Client: The target is a nucleotide-diphospho-sugar transferase from Wallemia.

Target sequence: MSKSWVTVVTSASYTIGAKVLAASLRETGSIYPLLILTTTALPTESRLEMEAFGLQVRLVDPFLLDSVAAGDNRAAFAEAGNKLRAFALTEYETLGFIDADTLVTQNIDHLLSIDHVQPDELAIAFACTCNNRKKSFYPKEWTPQNCGHNRFQQYNHSPPLTLLDDTSVAVNSGVMVFKPSNRVCDMIEKFTTTHKHLVQSYVFPDQQILQDVFSNKIRILPWKYNALKVLRACHKNLWDNGASNSEVHIVHYIHEKPWMRRCEARPYPQDLPSSHDIDVDPTHVWWWHAHDTYLPREHQLRL

Starting minibinder: MTEEEKKELISLGTILTDIALAIPFLVKQAIDNPESREESIRLIKRLIFRFKGNLAVFMELFRKLEEDGK

Predicted structure:
């Protein structure tokens, strides 16, 4: 049975993210490869760099989306659709999609053994809708009161995964498990052409399309498999409670990316520095440790 | 009103319009297709939820626009 991890890299700045993600999968003992999807937007040297690191890179046709609602984020909006091409990889029985701005901290191969996830289902984690950083472009219904992490703490239990029975929470597409199929691909494409007005209203189209297409067929992955770094500020009862660092399996670096600014390195799960003692998110220390120790020197970021 | 608030007000008007235009199609799907009615109703509920949230902020900014006209 063919199983793989998959991510999308369409800009040169994310190649280091993909390499650290791949290395973190290897160092935590994953037996599955990481496939890189890209478009002609990626510079050739970036593709060659990832291939020299040992990654398989696959060119896909862009899944371009447009939204006036995205405003200054229209370019990012347009590229967000490219991860939807992963559903077309029908040579795989099961795929685990992981955004390239993540770090795997423990083995996650059991996520690809989802016997109870049907072909028309999507396993995905909650988004954090608290908007603690008060981004004005975020959907206006994104509030702490509407955040799935607050409303549905019972979904943070380990398997079996339960179908989501709610219409007001949001999901985050940074970690997903699904069974690719032509039927699902046709559903996604038909949705985007049939519901053009709805799609134009989206702010985060990748996850909003998926949530609306999969509607009552969503199974919730526990927070630890898509541990958004902002959870440490917004949901301290979830992440910052006793041994909660050692529960994390995948750190997801939304907002500022670790590679944008060097910081000290600390191995997972060593205690994080105080936010007062560091000028970036404290979780970046784990990413830099992985970068510095898992990558051969010729593959590390240069000064 | 700041320039950012003016842009936000226009954007919210567009978002509200797009959500509202999607609803009649989904209602017709729910009426015409009993086998998928529950799925259509769930999507309509989510759209109404989004509409309410966006409308509330639109009205706050619209009130600021009214005050600027005085």
């Amino acid at each position: 049975m063919s199983k793989s991890w998959v991510t999308v890299v369409t800009s040169a700045s994310y190649t280091i993210g993909a390499k650290v993600l791949a290395a973190s999968l290897r160092e935590t003992g994953s037996i599955y490869p990481l496939l890189i999807l890209t478009t002609t937007a990626l510079p050739t040297e970036s593709r060659l760099e990832m291939e020299a690191f040992g990654l398989q890179v696959r060119l896909v046709d862009p899944f371009l989306l447009d939204s006036v609602a995205a405003g200054d984020n229209r370019a990012a909006f347009a590229e967000a659709g490219n991860k939807l091409r992963a559903f077309a990889l029908t040579e795989y029985e099961t795929l685990g999609f992981i955004d390239a701005d993540t770090l795997v901290t423990q083995n996650i191969d059991h996520l690809l053994s989802i016997d109870h996830v049907q072909p028309d289902e999507l396993a995905i984690a909650f988004a954090c809708t608290c908007n603690n950083r008060k981004k004005s472009f975020y959907p206006k219904e994104w509030t702490p009161q509407n955040c799935g992490h607050n409303r549905f703490q019972q979904y943070n239990h380990s398997p079996p995964l339960t179908l989501l029975d709610d219409t007001s929470v949001a999901v985050n597409s940074g970690v997903m498990v699904f069974k690719p199929s032509n039927r699902v691909c046709d559903m996604i494409e038909k949705f985007t052409t049939t519901h053009k007005h709805l799609v134009q209203s989206y702010v985060f189209p990748d996850q909003q399309i998926l949530q609306d297409v999969f509607s009552n067929k969503i199974r919730i992955l526990p927070w630890k498999y898509n541990a958004l770094k902002v959870l440490r500020a917004c949901h301290k009862n979830l992440w910052d409670n006793g041994a909660s660092n050692s529960e994390v399996h995948i750190v997801h670096y939304i907002h500022e990316k670790p590679w944008m600014r060097r910081c000290e390195a600390r191995p997972y799960p060593q205690d994080l520095p105080s936010s007062h003692d560091i000028d970036v998110d404290p979780t970046h220390v784990w990413w830099w440790h992985a970068h510095d120790t898992y990558l051969p020197r010729e593959h590390q970021l240069r000064l | 009103m700041t320039e950012e608030e003016k842009k936000e007000l226009i954007s919210l008007g567009t978002i509200l319009t797009d959500i509202a235009l999607a609803i009649p199609f989904l209602v017709k799907q729910a009426i015409d297709n009993p086998e998928s009615r529950e799925e259509s109703i769930r999507l309509i509920k989510r759209l109404i939820f989004r509409f309410k949230g966006n409308l509330a902020v639109f009205m706050e900014l619209f009130r600021k626009l009214e005050e600027d006209g005085k």

Consultant: Every structure and outcome here is computed, not measured in an assay.

Client: The first step changes binder I to W at position 19 and L to Q at position 26. Is binding up, down or flat?

Consultant: Predicted far down. In the first helix, I19 grazes target S201 and L26 rests against target H195. The variant cannot be placed reliably, so crowding by tryptophan is only a guess. The start remains the baseline.

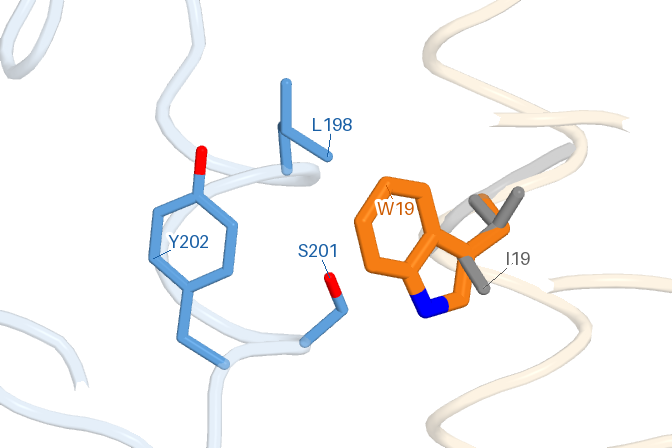
I to W at position 19, overlaid on the earlier pose, with the old side chain gray, the new orange, and target L198, S201 and Y202 blue. In every panel, a dashed line is a polar contact in that particular model; the text counts only contacts that most of the models share.

Client: Could L to I at position 26 with F to M at position 49 weaken the interaction?

Consultant: Yes, severe weakening is predicted. Besides L26, this replaces the second helix's F49, which lies against target E141, N146 and S168. Methionine may be a poor substitute for that flat ring, but no dependable complex emerges to check.

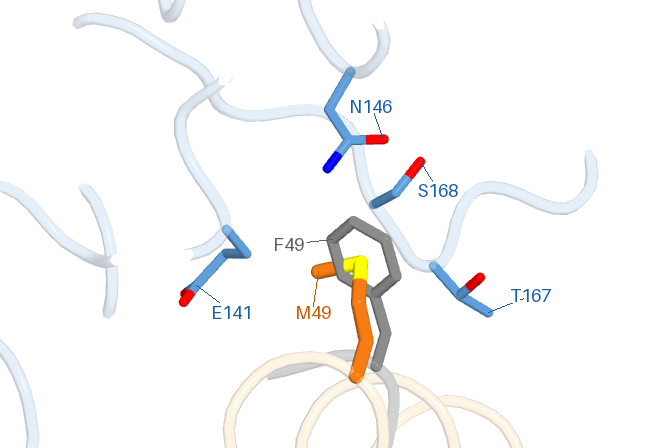
F to M at position 49, near target E141, N146 and S168.

Client: Do S to N at position 11 and G to A at position 53 leave binding intact?

Consultant: Yes, and predicted binding improves. Position 11 stays marginal, but where G53 only brushes target K140, A53 packs against both K140 and E141. Its methyl plausibly fills a gap and steadies the helix, though neither mutation is isolated. Binder K7 also gains a salt bridge to target D72. This becomes the baseline.

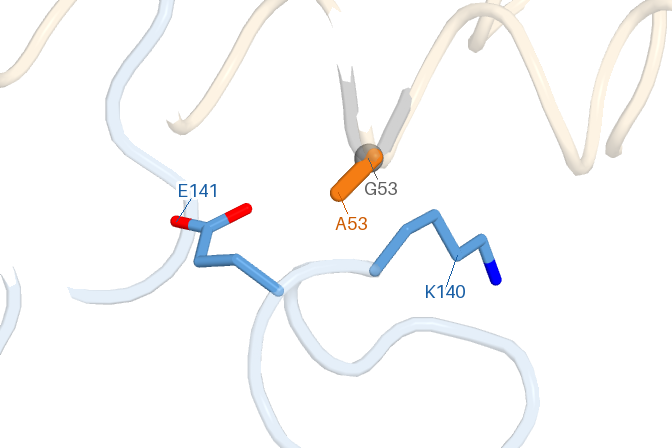
G to A at position 53, beside target K140 and E141.

Client: Do L to Q at position 47 and R to S at position 50 make a better binder?

Consultant: No, predicted far worse. Q47 keeps leucine's contact with target L198 and adds a hydrogen bond to S201. Binder S50 hydrogen-bonds to target E141, but loses arginine's salt bridge there and its bonds to S201. Serine seems too short to span both.

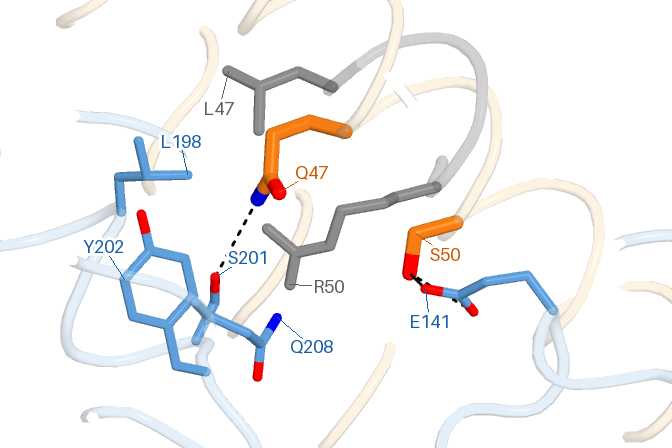
R to S at position 50 and L to Q at position 47, near target E141, L198 and S201.

Client: How does L to H at position 26 with A to V at position 53 rank?

Consultant: Below the baseline in predicted binding. H26 adds a hydrogen bond to target H195 and V53 keeps alanine's partners, but binder K7, I15 and D18 lose contacts. The new side chains may nudge the first helix aside.

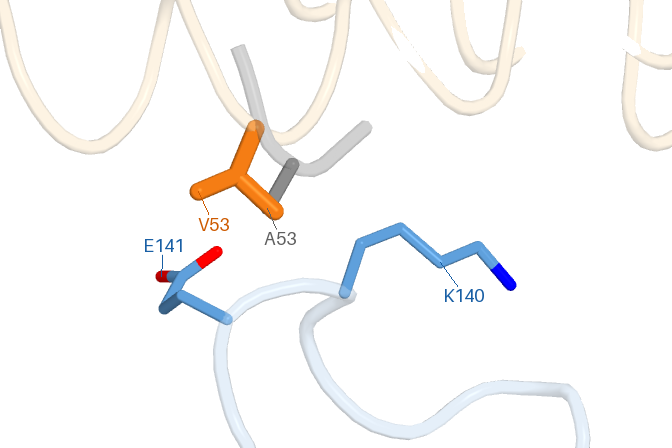
A to V at position 53, beside target K140 and E141.

Client: Does N to W at position 11 with R to N at position 50 retain, exceed or fall short of baseline binding?

Consultant: It is predicted to fall short. W11 finds new packing on target F137 and Y138. N50 still reaches target E141, but without the salt bridge or the bonds to S201, losses that may outweigh that gain.

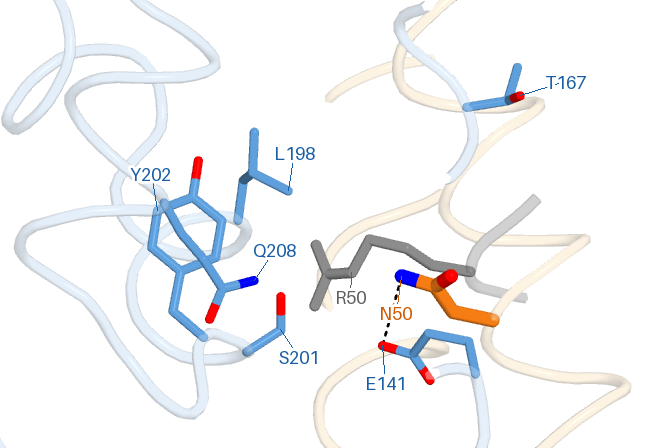
R to N at position 50, near target E141 and S201.

Client: E to A at position 4 and R to N at position 42: up, down or flat?

Consultant: Down, by prediction. A4 cannot make glutamate's hydrogen bond to target S136. N42 still contacts target T167 and N216 but, being short and neutral, gives up the salt bridge to D165 and the bond to S215.

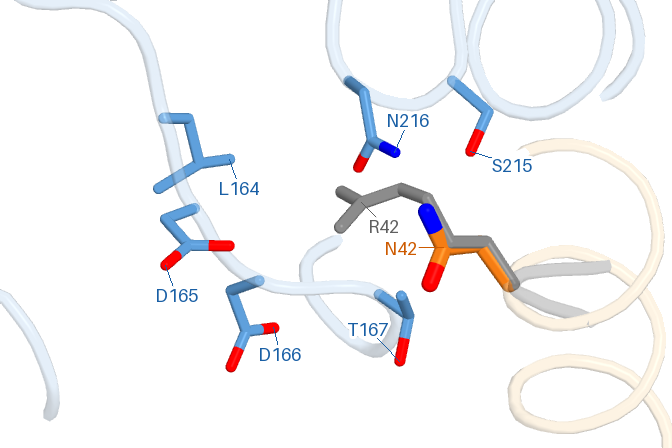
R to N at position 42, near target D165, T167 and N216.

Client: Could L to K at position 12 with I to V at position 15 weaken binding?

Consultant: Yes, a large loss is expected. L12 leans on target K140, and I15 on target A69. Lysine may repel K140 while valine offers less packing surface, but the variant's placement is too uncertain to tell.

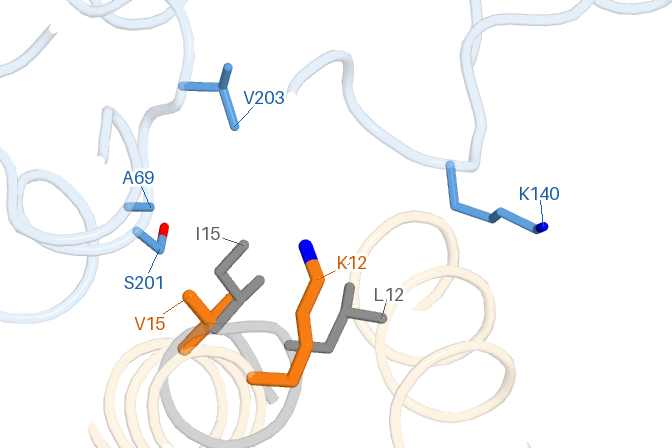
I to V at position 15 and L to K at position 12, near target A69 and K140.

Client: Does binding survive E to R at position 39 with R to M at position 50?

Consultant: It is predicted to suffer badly. E39 skims target V213, whereas R39 bonds to the target backbone at D212. M50 keeps only packing on target E141, suggesting that length without arginine's charged tip is insufficient.

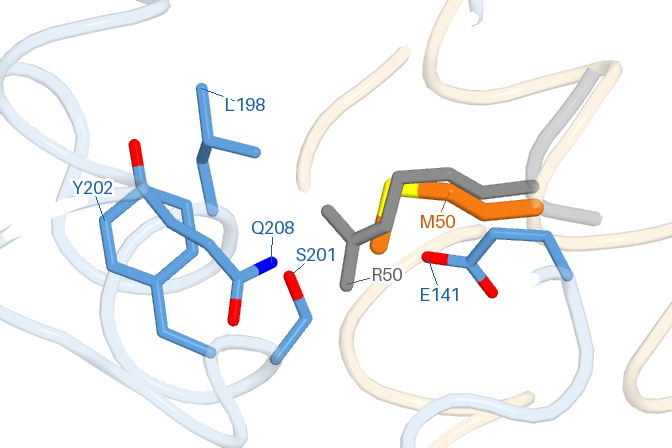
R to M at position 50, near target E141 and S201.

Client: Is the binder better with E to K at position 8 and D to T at position 18?

Consultant: No, predicted much worse. E8's salt bridge with target K140 becomes a close pairing of positive charges, presumably repulsive. T18 touches target Q200 and S201 but lacks aspartate's hydrogen bond to H197.

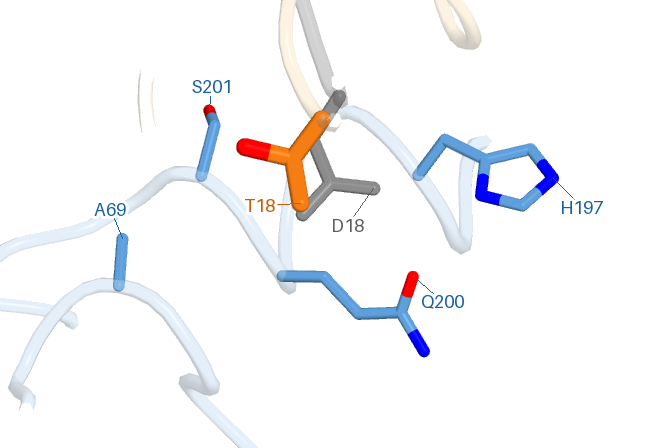
D to T at position 18, near target H197, Q200 and S201.

Client: Where does N to Q at position 11 with A to M at position 22 rank?

Consultant: Below the baseline, as modelled. Q11 loses asparagine's faint contacts. A22 sits on target L198, and M22 reaches target H197 too, yet binder K7, I15 and D18 lose contacts. Methionine's bulk may displace the helix.

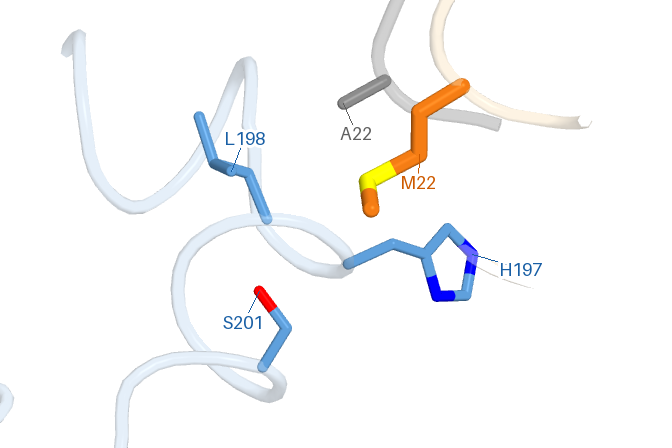
A to M at position 22, near target H197 and L198.

Client: Does E to T at position 8 with R to K at position 50 match, exceed or fall short of the baseline?

Consultant: Predicted binding falls short. The salt bridges to target K140 and E141 both disappear. K50 keeps the charge yet merely packs on target E141, without bonding to S201, so arginine's branched tip probably matters.

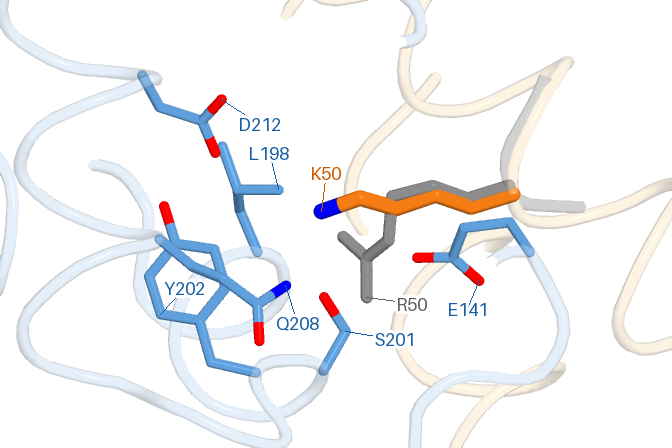
R to K at position 50, near target E141 and S201.

Client: N to S at position 11 and E to H at position 39: up, down or flat?

Consultant: Predicted up. Two marginal residues give way to hydrogen bonds with the target backbone, S11 to A69 and H39 to D212. Removing a negative charge near D212 may also help. R39 makes the same kind of bond in a losing pair, so that bond guarantees nothing. Both mutations join the baseline.

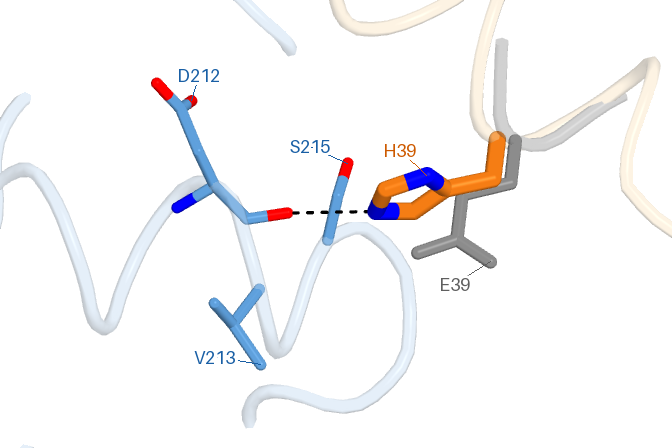
E to H at position 39, near target D212 and V213.

Client: Could L to E at position 21 with L to E at position 47 weaken the interaction?

Consultant: Yes, sharply, in the prediction. E21 loses leucine's contact with target H197. E47 still meets target L198, but a charge probably suits that greasy neighbour poorly. Binder I15 and D18 also lose contacts.

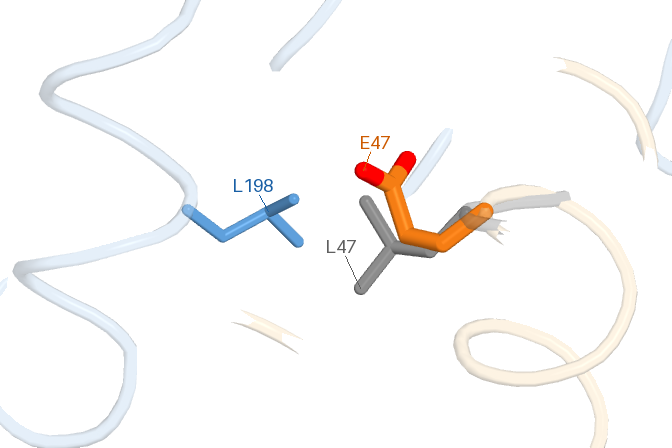
L to E at position 47, beside target L198.

Client: Do R to K at position 42 and L to P at position 43 leave binding intact?

Consultant: No, modelled binding is greatly impaired. K42 keeps the salt bridge to target D165 but loses hydrogen bonds to D166 and S215. Position 43 trades target D212 for S215, and proline likely distorts the second helix.

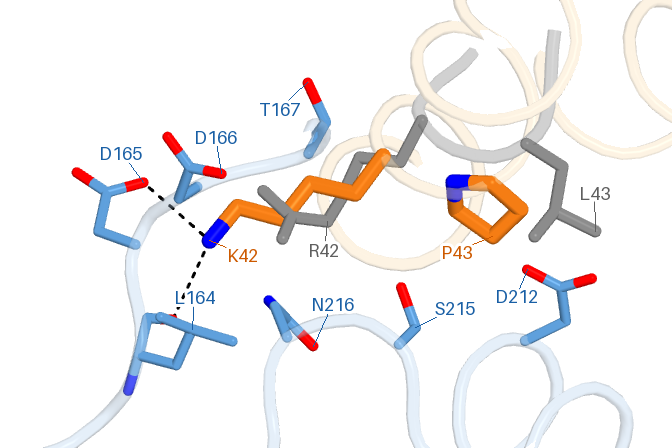
R to K at position 42 and L to P at position 43, near target D165, D212 and S215.

Client: Do L to T at position 12 and F to E at position 25 give a better binder?

Consultant: Yes, predicted better, and both are kept. T12 preserves packing on target K140. F25 lies against target T194 and H195, whereas E25 only skirts T194 and H197, and binder N54 loses its bond to target E141. The contacts do not explain the gain.

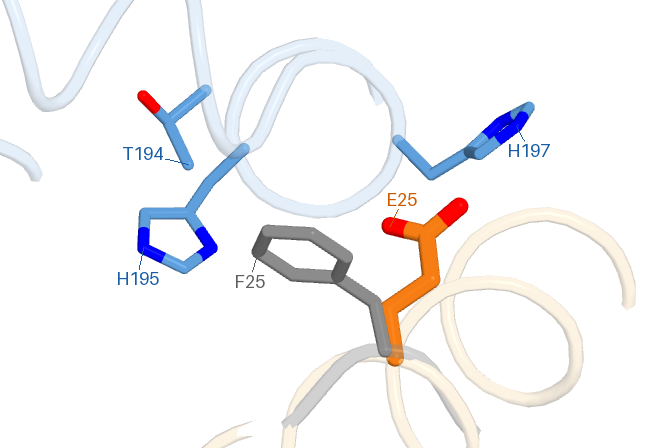
F to E at position 25, near target T194, H195 and H197.

Client: Which design ranks highest overall?

Consultant: That one, predicted to bind far better than the start, with a confidently modelled interface. It differs by T12, E25, H39 and A53.

Its sequence: MTEEEKKELISTGTILTDIALAIPELVKQAIDNPESREHSIRLIKRLIFRFKANLAVFMELFRKLEEDGK

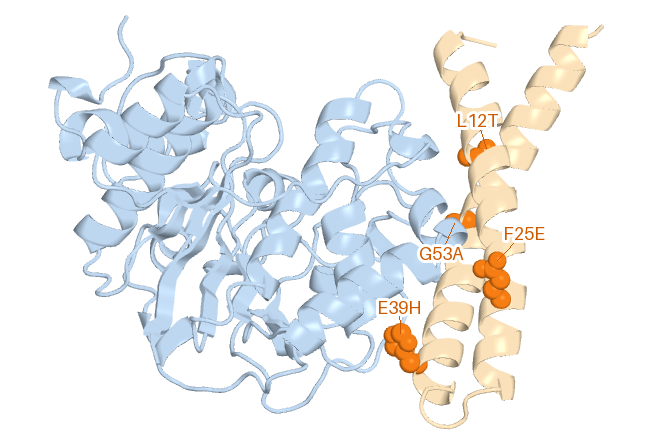
The final complex, target pale blue and binder pale orange, with side chains that differ from the start as orange spheres.

Client: What does this target want from a binder?

Consultant: The mutations come in pairs, so individual preferences are inferred. On the second helix, the predictions favor arginine at 50, spanning target E141 and S201, and at 42, facing target D165. Binder R46, never varied, pairs with target D212. They also favor an aromatic at 49, leucines at 43 and 47, a small alanine at 53 and histidine at 39.

On the first helix, they favor acidic residues at 8 and 18, a small one at 22, and hydrophobic packing at 15, 21 and 26, while 12 and 25 accept polar side chains. They disfavor positive charge near target K140, polar residues at 47 against target L198, proline at 43, and replacing R42 or R50, even with lysine.